Client: The target is a bacterial ArsR family transcriptional regulator: MTDLPHPTRDEIRIEAVLHALADPVRLQLVRALAEVPDDAEGMACGAVDLPISKSTRTHHIRTLREAGVVRVRPKGTIRFTTLRRDDLDALYPGMLDGILAAKH

The starting antibody Fv, numbered sequentially along each chain, is: VH: QVELVQSGAEVKKPGESLKISCKGSGYTFKNYAIGWVRQAPGKGLEWMGIIYTYISSARYSPSFQGQVTISADKSISTAYLQWSSLKASDTAMYYCARGNGQKLTSVLDYWGQGTLVTVSS VL: DIALTQPASVSGSPGQSITISCTGTSSDVEYMDFLSWYQQHPGKAPKLMIYEASKRPSGVSNRFSGSKSGNTASLTISGLQAEDEADYYCSSADDDGVRFVFGGGTKLTVL

Structure prediction before any mutation:
């Protein structure tokens, strides 16, 4: 499947975003994605060292995608993931930066 | 011009520690991964692991998990492969190679010259 | 996980074309989209010859071409030359793009 469903900016809901971020694994993924260079196609999420199965990782990425926190672009067998920072900053100014600055 | 320069050959005894290096130049080091590949004398290439330098995340082939440590120091554009206790079976040539850009870490587009490690009593 | 199988050796005469195969053990042919080929002369580091099954990096002769069909990738060397005598390895990654496997390697002899 060449394209995955993503909510448009107007379809993103704050309670879905908060739910998607309320998990330590998903927060770790989002922190790693925040380090991806702005001009990159994204990161293969297998690059993040997580003590979870591939299927569990796929589920976490799907949760983030459906909430509108990330965009996933399949390229062959690899799924490149980026943080939807521009959308989240437009909808919720300061929210993402505050979450990324949290130490615990 | 992209270049990966590895540290020199090592002759060690079983039980000794070792850390070998791979210095990248001619590109933005933190934007690429560095993979490590082993080649025992007369044998084929074996994947050991990779480090995604900008997030400092190392991933290992199952055969090498717990056997070596892969690390990087972005400030000097250098990746490392490290053993805490060498075995005679660690005698091999060790290559570092750069993961190809943003496309994938599965394509090793530039290779270091290799570091020969000999472990014998 | 992928396991890649190559013939142990192939041979050809100068000027001929030869093909080296690389066969996966999985029916998931999508792994072949990321198959790469490496050339290694004795005592030298490997060199990337083909990536993404059929793409050639800058500086690699167009005598080298790659293709795939099903779970098999092929490296074809046309106009065989003595300098092509080397070991050739295929390599691919699993579906998260972070783990590699190498084939066992193929020794090409130019007679």
């Amino acid at each position: 499947m060449t394209d995955l469903p993503h909510p448009t900016r107007d379809e993103i809901r704050i309670e879905a975003v908060l739910h998607a971020l309320a998990d330590p694994v998903r927060l770790q993924l989002v922190r790693a994605l925040a380090e991806v260079p702005d001009d990159a196609e994204g990161m293969a999420c297998g690059a993040v060292d997580l003590p979870i199965s591939k299927s569990t990782r796929t589920h976490h990425i799907r949760t983030l995608r459906e909430a509108g926190v990330v965009r996933v672009r399949p390229k062959g067998t690899i799924r490149f993931t980026t943080l939807r920072r521009d959308d989240l900053d437009a909808l919720y100014p300061g929210m993402l930066d505050g979450i990324l600055a949290a130490k615990h | 011009q992209v270049e990966l320069v590895q540290s020199g050959a090592e002759v060690k005894k079983p039980g000794e520690s070792l850390k070998i290096s791979c210095k990248g130049s001619g590109y933005t080091f933190k934007n690429y991964a560095i993979g490590w590949v082993r080649q025992a004398p007369g044998k084929g290439l074996e994947w050991m692991g990779i480090i995604y330098t900008y997030i400092s995340s190392a991933r290992y082939s199952p055969s090498f998990q717990g056997q070596v440590t892969i690390s990087a120091d972005k400030s000097i554009s250098t990746a490392y492969l490290q053993w805490s206790s060498l075995k005679a079976s660690d005698t091999a040539m060790y290559y570092c190679a750069r993961g190809n850009g943003q496309k994938l870490t599965s394509v090793l587009d530039y290779w270091g010259q290799g570091t020969l490690v000999t472990v014998s009593s | 996980d992928i396991a890649l199988t190559q013939p142990a050796s192939v041979s050809g005469s100068p000027g001929q074309s030869i093909t080296i195969s690389c066969t996966g053990t999985s029916s998931d042919v999508e792994y072949m989209d990321f198959l790469s080929w490496y050339q290694q002369h004795p005592g030298k580091a490997p060199k990337l010859m083909i990536y993404e099954a059929s793409k050639r990096p800058s500086g690699v002769s167009n005598r080298f071409s790659g293709s795939k069909s099903g779970n098999t990738a092929s490296l074809t060397i046309s106009g065989l030359q003595a300098e092509d005598e080397a070991d050739y390895y295929c390599s691919s990654a699993d579906d998260d793009g972070v783990r590699f496997v190498f084939g066992g390697g193929t020794k090409l002899t130019v007679l």

Consultant: Every structure and outcome here is a computed prediction, with no experimental confirmation.

Client: If the binder carried light-chain Y31L, in CDR-L1, would binding get stronger?

Consultant: No, it is predicted to weaken. Tyr31 has no consistent target contact, and the leucine candidate cannot be placed reliably, so contacts don't explain the loss.

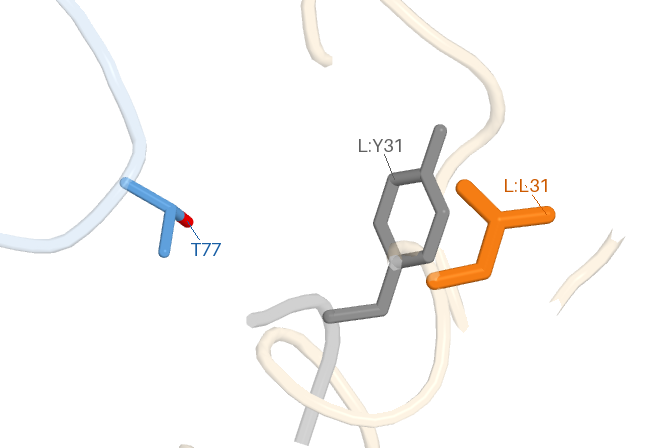
Light-chain Y31L near target Thr77, with the old side chain gray, the new one orange and the target blue. In every panel, a dashed line is a polar contact in that particular model; the text follows the consensus of the predictions, so the two can differ.

Client: In what direction, if any, would light-chain A93V move binding?

Consultant: Sharply upward in the prediction, making this the best design so far. In CDR-L3, Ala93 has no steady contact, whereas valine grazes target Ile78. Heavy-chain Arg59 also gains packing against target Ala47. The larger hydrophobic group may help seat the neighbouring loops.

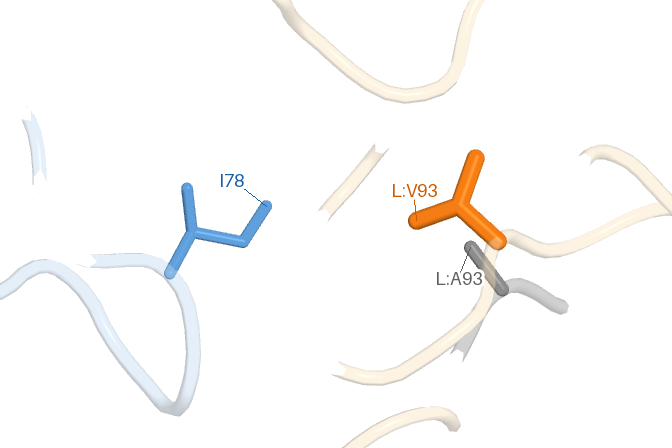
Light-chain A93V beside target Ile78.

Client: With that kept, would heavy-chain L104F tighten or loosen the grip?

Consultant: Loosen it, as modelled. Leu104 in CDR-H3 rests against target Ala44 and Phe80; phenylalanine keeps Phe80 but trades Ala44 for Ile78. CDR-H2 contacts shift too, so the rigid ring may fit less comfortably.

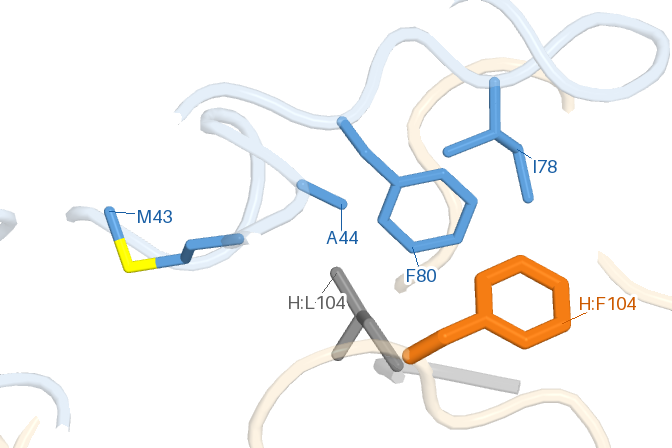
Heavy-chain L104F with target Met43, Ala44, Ile78 and Phe80.

Client: Would heavy-chain S57G strengthen binding?

Consultant: No, predicted binding is far weaker. Ser57 in CDR-H2 hydrogen-bonds to the target backbone at Ala47 and Asp49. Glycine has no hydroxyl and makes no lasting contact, which probably removes an anchor on that loop.

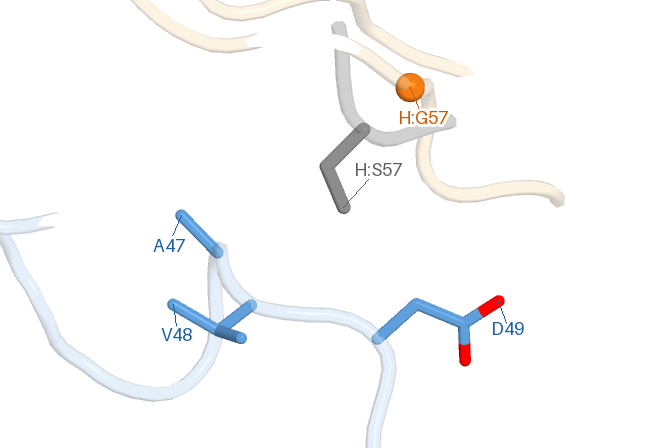
Heavy-chain S57G with target Ala47, Val48 and Asp49.

Client: Which way would heavy-chain K103D/light-chain F34S move binding?

Consultant: Downward, by prediction. Heavy-chain Lys103 lies against target Glu41, while aspartate only brushes Glu41 and Lys75. Light-chain Phe34 covers target Gly76 and Ile78, while serine just reaches Gly76 and Thr77. Heavy-chain Ser57 also loses its bond to target Asp49, though new contacts form elsewhere. Thinner packing may be responsible, but neither edit can be singled out.

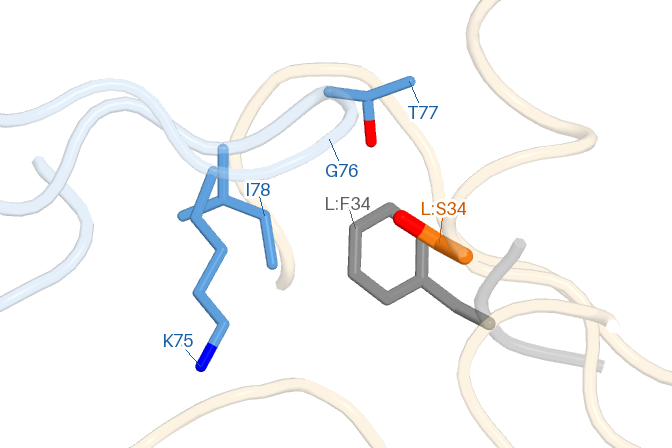
Light-chain F34S with target Lys75, Gly76, Thr77 and Ile78.

Client: Would heavy-chain R59T tighten or loosen the hold?

Consultant: It is expected to loosen it greatly. Arg59 in CDR-H2 hydrogen-bonds to the backbone of target Gly46 and lies along Ala47 and Asp49. Threonine scarcely meets Gly46 and seems too short for the job.

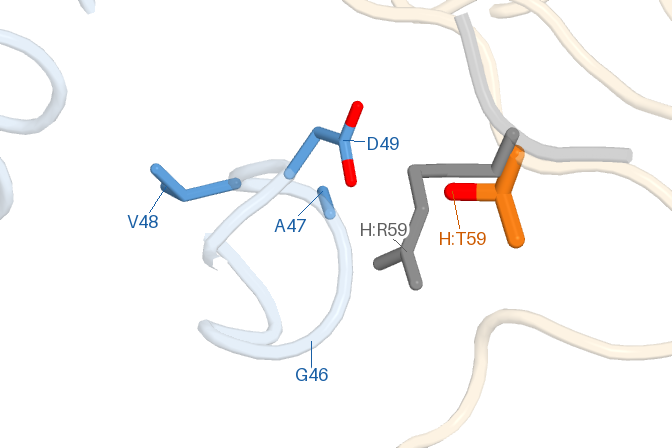
Heavy-chain R59T with target Gly46 through Asp49.

Client: If the binder carried heavy-chain Y54R, would it bind more strongly?

Consultant: No, much more weakly in the model. Tyr54 in CDR-H2 sits against target Met43. Arginine meets Glu35 and Pro37 instead, and heavy-chain Ile55 loses target Ala47. An aromatic ring probably suits the nonpolar methionine better than a flexible, charged chain does.

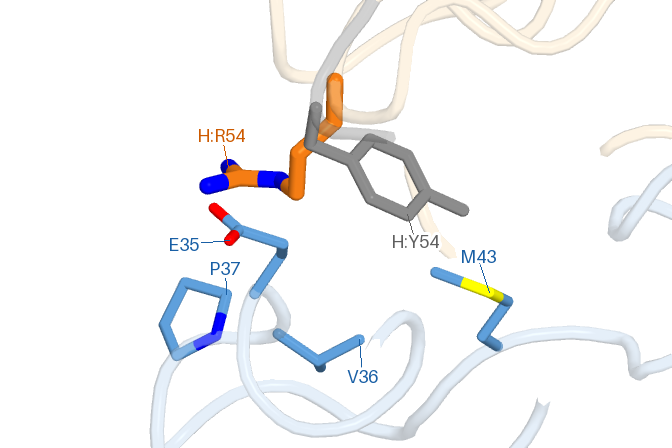
Heavy-chain Y54R with target Glu35, Val36, Pro37 and Met43.

Client: In what direction would light-chain D96I take binding?

Consultant: Steeply downward, the prediction says. Asp96 in CDR-L3 forms salt bridges with Lys54 and Arg57 on a target helix. Isoleucine still leans on that lysine but cannot pair with either charge, the likely source of the loss.

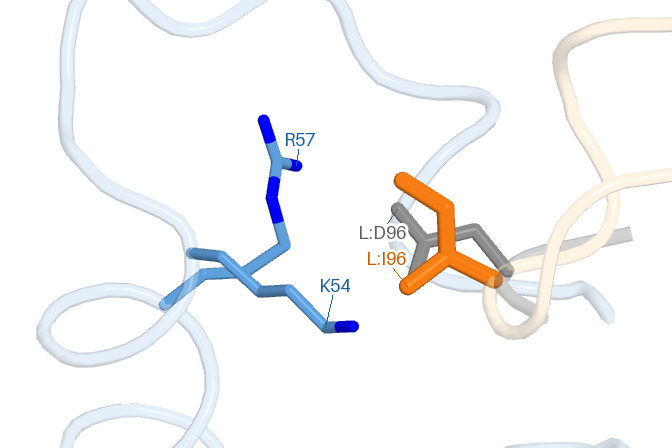
Light-chain D96I with target Lys54 and Arg57.

Client: Would light-chain D96K tighten or loosen the grip?

Consultant: The predicted grip is far looser. No dependable pose emerges, so the new contacts are unknown. Replacing the bridging aspartate with a positive charge plausibly repels target Lys54 and Arg57.

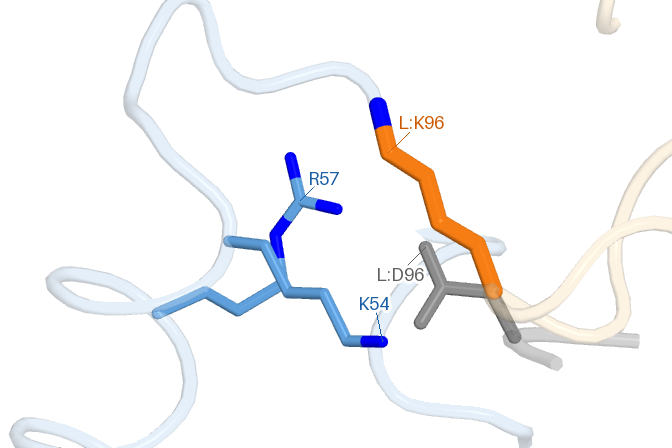
Light-chain D96K with target Lys54 and Arg57.

Client: Would binding get stronger with heavy-chain R59Y?

Consultant: No, it is predicted to weaken greatly. This candidate's placement is too uncertain to read contacts from. Taken with threonine, it suggests that target Gly46, Ala47 and Asp49 favor arginine's flexible reach and charged, hydrogen-bonding tip.

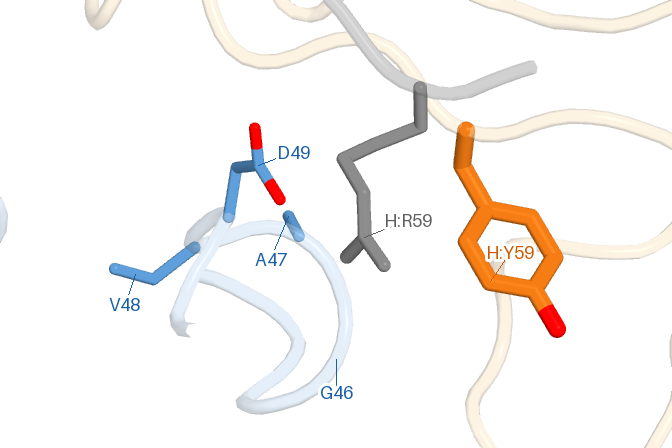
Heavy-chain R59Y with target Gly46 through Asp49.

Client: Which way, if any, would heavy-chain G101T move binding?

Consultant: Upward, as computed, so it joins light-chain A93V in the best design so far. Gly101 in CDR-H3 skims target Gly42, and threonine adds only a light touch on Phe80. However, heavy-chain Leu104 gains packing on target Glu41 and a backbone hydrogen bond to Lys75, while heavy-chain Tyr54 reaches target Pro37. Replacing flexible glycine may steady the loop in a useful shape.

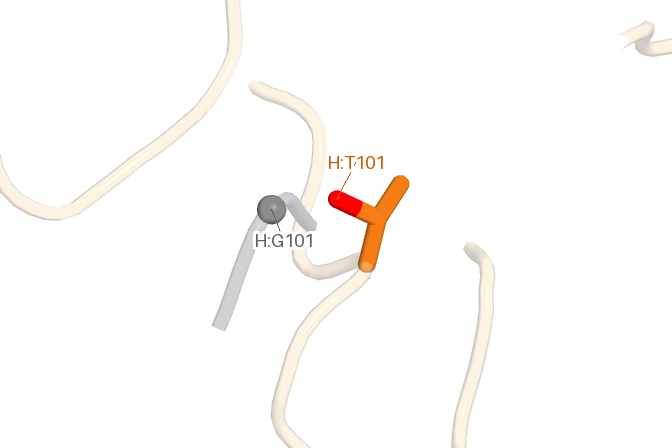
Heavy-chain G101T, with no target residue close enough to be drawn.

Client: Would heavy-chain S57R/R59K tighten or loosen that design's hold?

Consultant: Loosen it markedly, in the prediction. The binder's new Arg57 only grazes target Ala47, giving up serine's bonds to the backbone. Lys59 still bonds to target Gly46 and rests on Ala47, and it forms a salt bridge with Asp49. Losing serine is a plausible cause, but the pair doesn't isolate it.

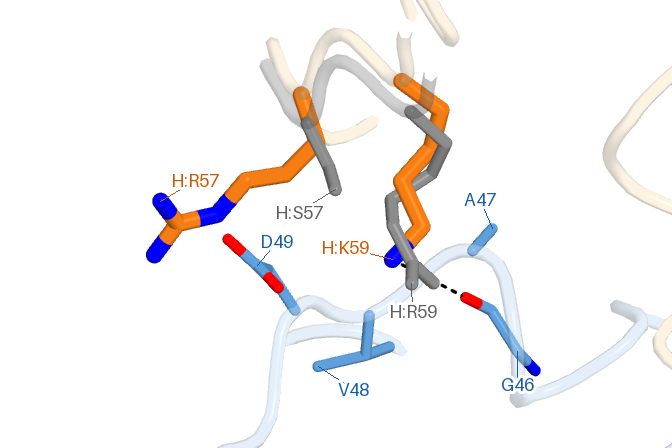
Heavy-chain S57R/R59K with target Gly46 through Asp49.

Client: If the binder carried heavy-chain S57D, would binding strengthen?

Consultant: No, modelled binding falls a long way. Aspartate bonds to the backbone of target Asp49 and packs against it, but loses serine's bond to Ala47. Heavy-chain Arg59 slips off that alanine too. Together with glycine, this suggests a need for a small, neutral hydrogen-bond donor.

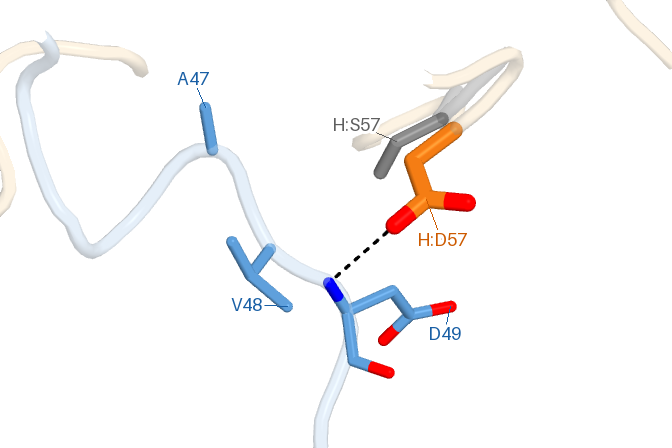
Heavy-chain S57D with target Ala47, Val48 and Asp49.

Client: In what direction would heavy-chain I55W/light-chain F34W move binding?

Consultant: Far downward, by prediction. Heavy-chain Trp55 keeps isoleucine's contacts with target Ala32, Glu35, Ala47 and Val48, adding Met43 and a hydrogen bond to the Ala32 backbone. Light-chain Trp34 keeps target Lys75, Ile78 and Phe80, exchanging Gly76 for a hydrogen bond to Thr77. Yet heavy-chain Ser57 loses its bonds to the target backbone. The added bulk may displace that anchor, though either edit could be responsible.

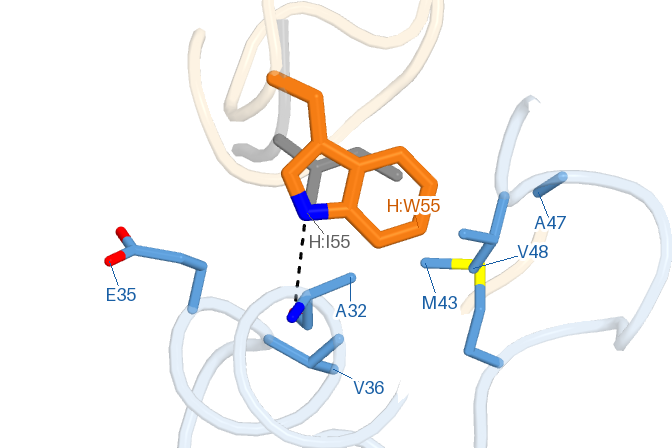
Heavy-chain I55W with target Ala32, Glu35, Val36, Met43, Ala47 and Val48.

Client: Would heavy-chain Q102T/light-chain E30R tighten or loosen the grip?

Consultant: Tighten it, the model predicts, and both edits are kept. Heavy-chain Thr102 retains glutamine's backbone-to-backbone hydrogen bond with target Glu41, bonds likewise with Gly42 and nestles against Ala40. Light-chain residue 30 contacts target Gly76 before and after. Closer pairing of the loops may explain the gain, but neither edit can take sole credit.

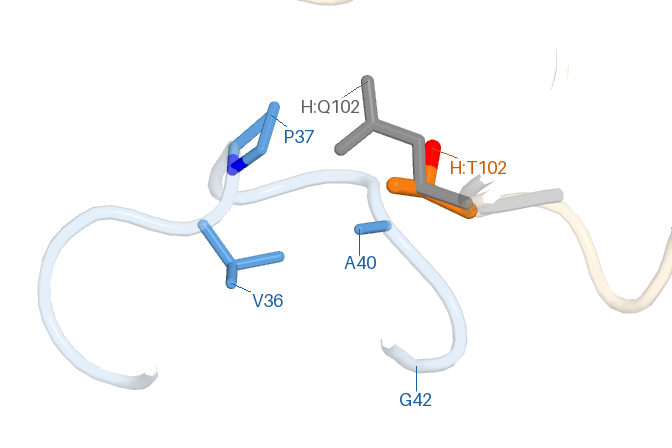
Heavy-chain Q102T with target Val36, Pro37, Ala40 and Gly42.

Client: Would heavy-chain Y54K make binding stronger?

Consultant: No, it is expected to be far weaker. Tyr54 now spans target Val36, Pro37 and Met43, whereas lysine meets Glu35 and Pro37. Heavy-chain Asn31 and Thr102 also lose packing. As with arginine, a flexible positive chain seems a poor substitute for the ring on this nonpolar patch.

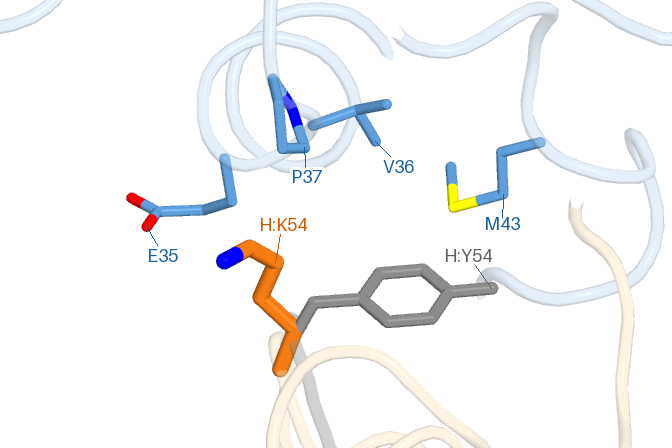
Heavy-chain Y54K with target Glu35, Val36, Pro37 and Met43.

Client: Which design ranks highest overall?

Consultant: The one with heavy-chain G101T/Q102T and light-chain E30R/A93V, which has a confidently modelled interface and is predicted to bind far better than the start: VH: QVELVQSGAEVKKPGESLKISCKGSGYTFKNYAIGWVRQAPGKGLEWMGIIYTYISSARYSPSFQGQVTISADKSISTAYLQWSSLKASDTAMYYCARGNTTKLTSVLDYWGQGTLVTVSS VL: DIALTQPASVSGSPGQSITISCTGTSSDVRYMDFLSWYQQHPGKAPKLMIYEASKRPSGVSNRFSGSKSGNTASLTISGLQAEDEADYYCSSVDDDGVRFVFGGGTKLTVL

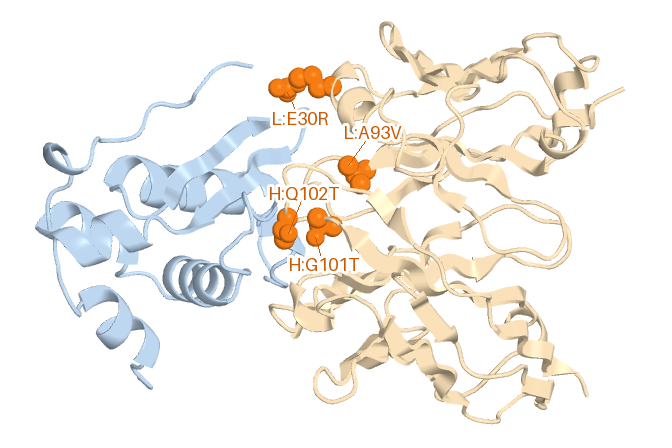
The whole final complex, with the target pale blue, the binder pale orange and side chains that differ from the start as orange spheres.

Client: What does this target want from a binder?

Consultant: On the heavy chain, the predictions favor small, neutral Ser57 and long, positive Arg59 bonding to the target backbone between Gly46 and Asp49. Beside them, aromatic Tyr54 and aliphatic Ile55 cover the nonpolar surface around target Met43. In CDR-H3, they favor threonine at 101 and leucine at 104, with Thr102 supported only alongside light-chain Arg30.

On the light chain, they favor hydrophobic Val93 at target Ile78, probably with Phe34 beside it, and acidic Asp95 and Asp96 facing target Lys54 and Arg57.

They argue against a positive side chain at heavy-chain 54, removing the acid at light-chain 96, and any bulk that adds contacts at the expense of heavy-chain Ser57's hydrogen bonds.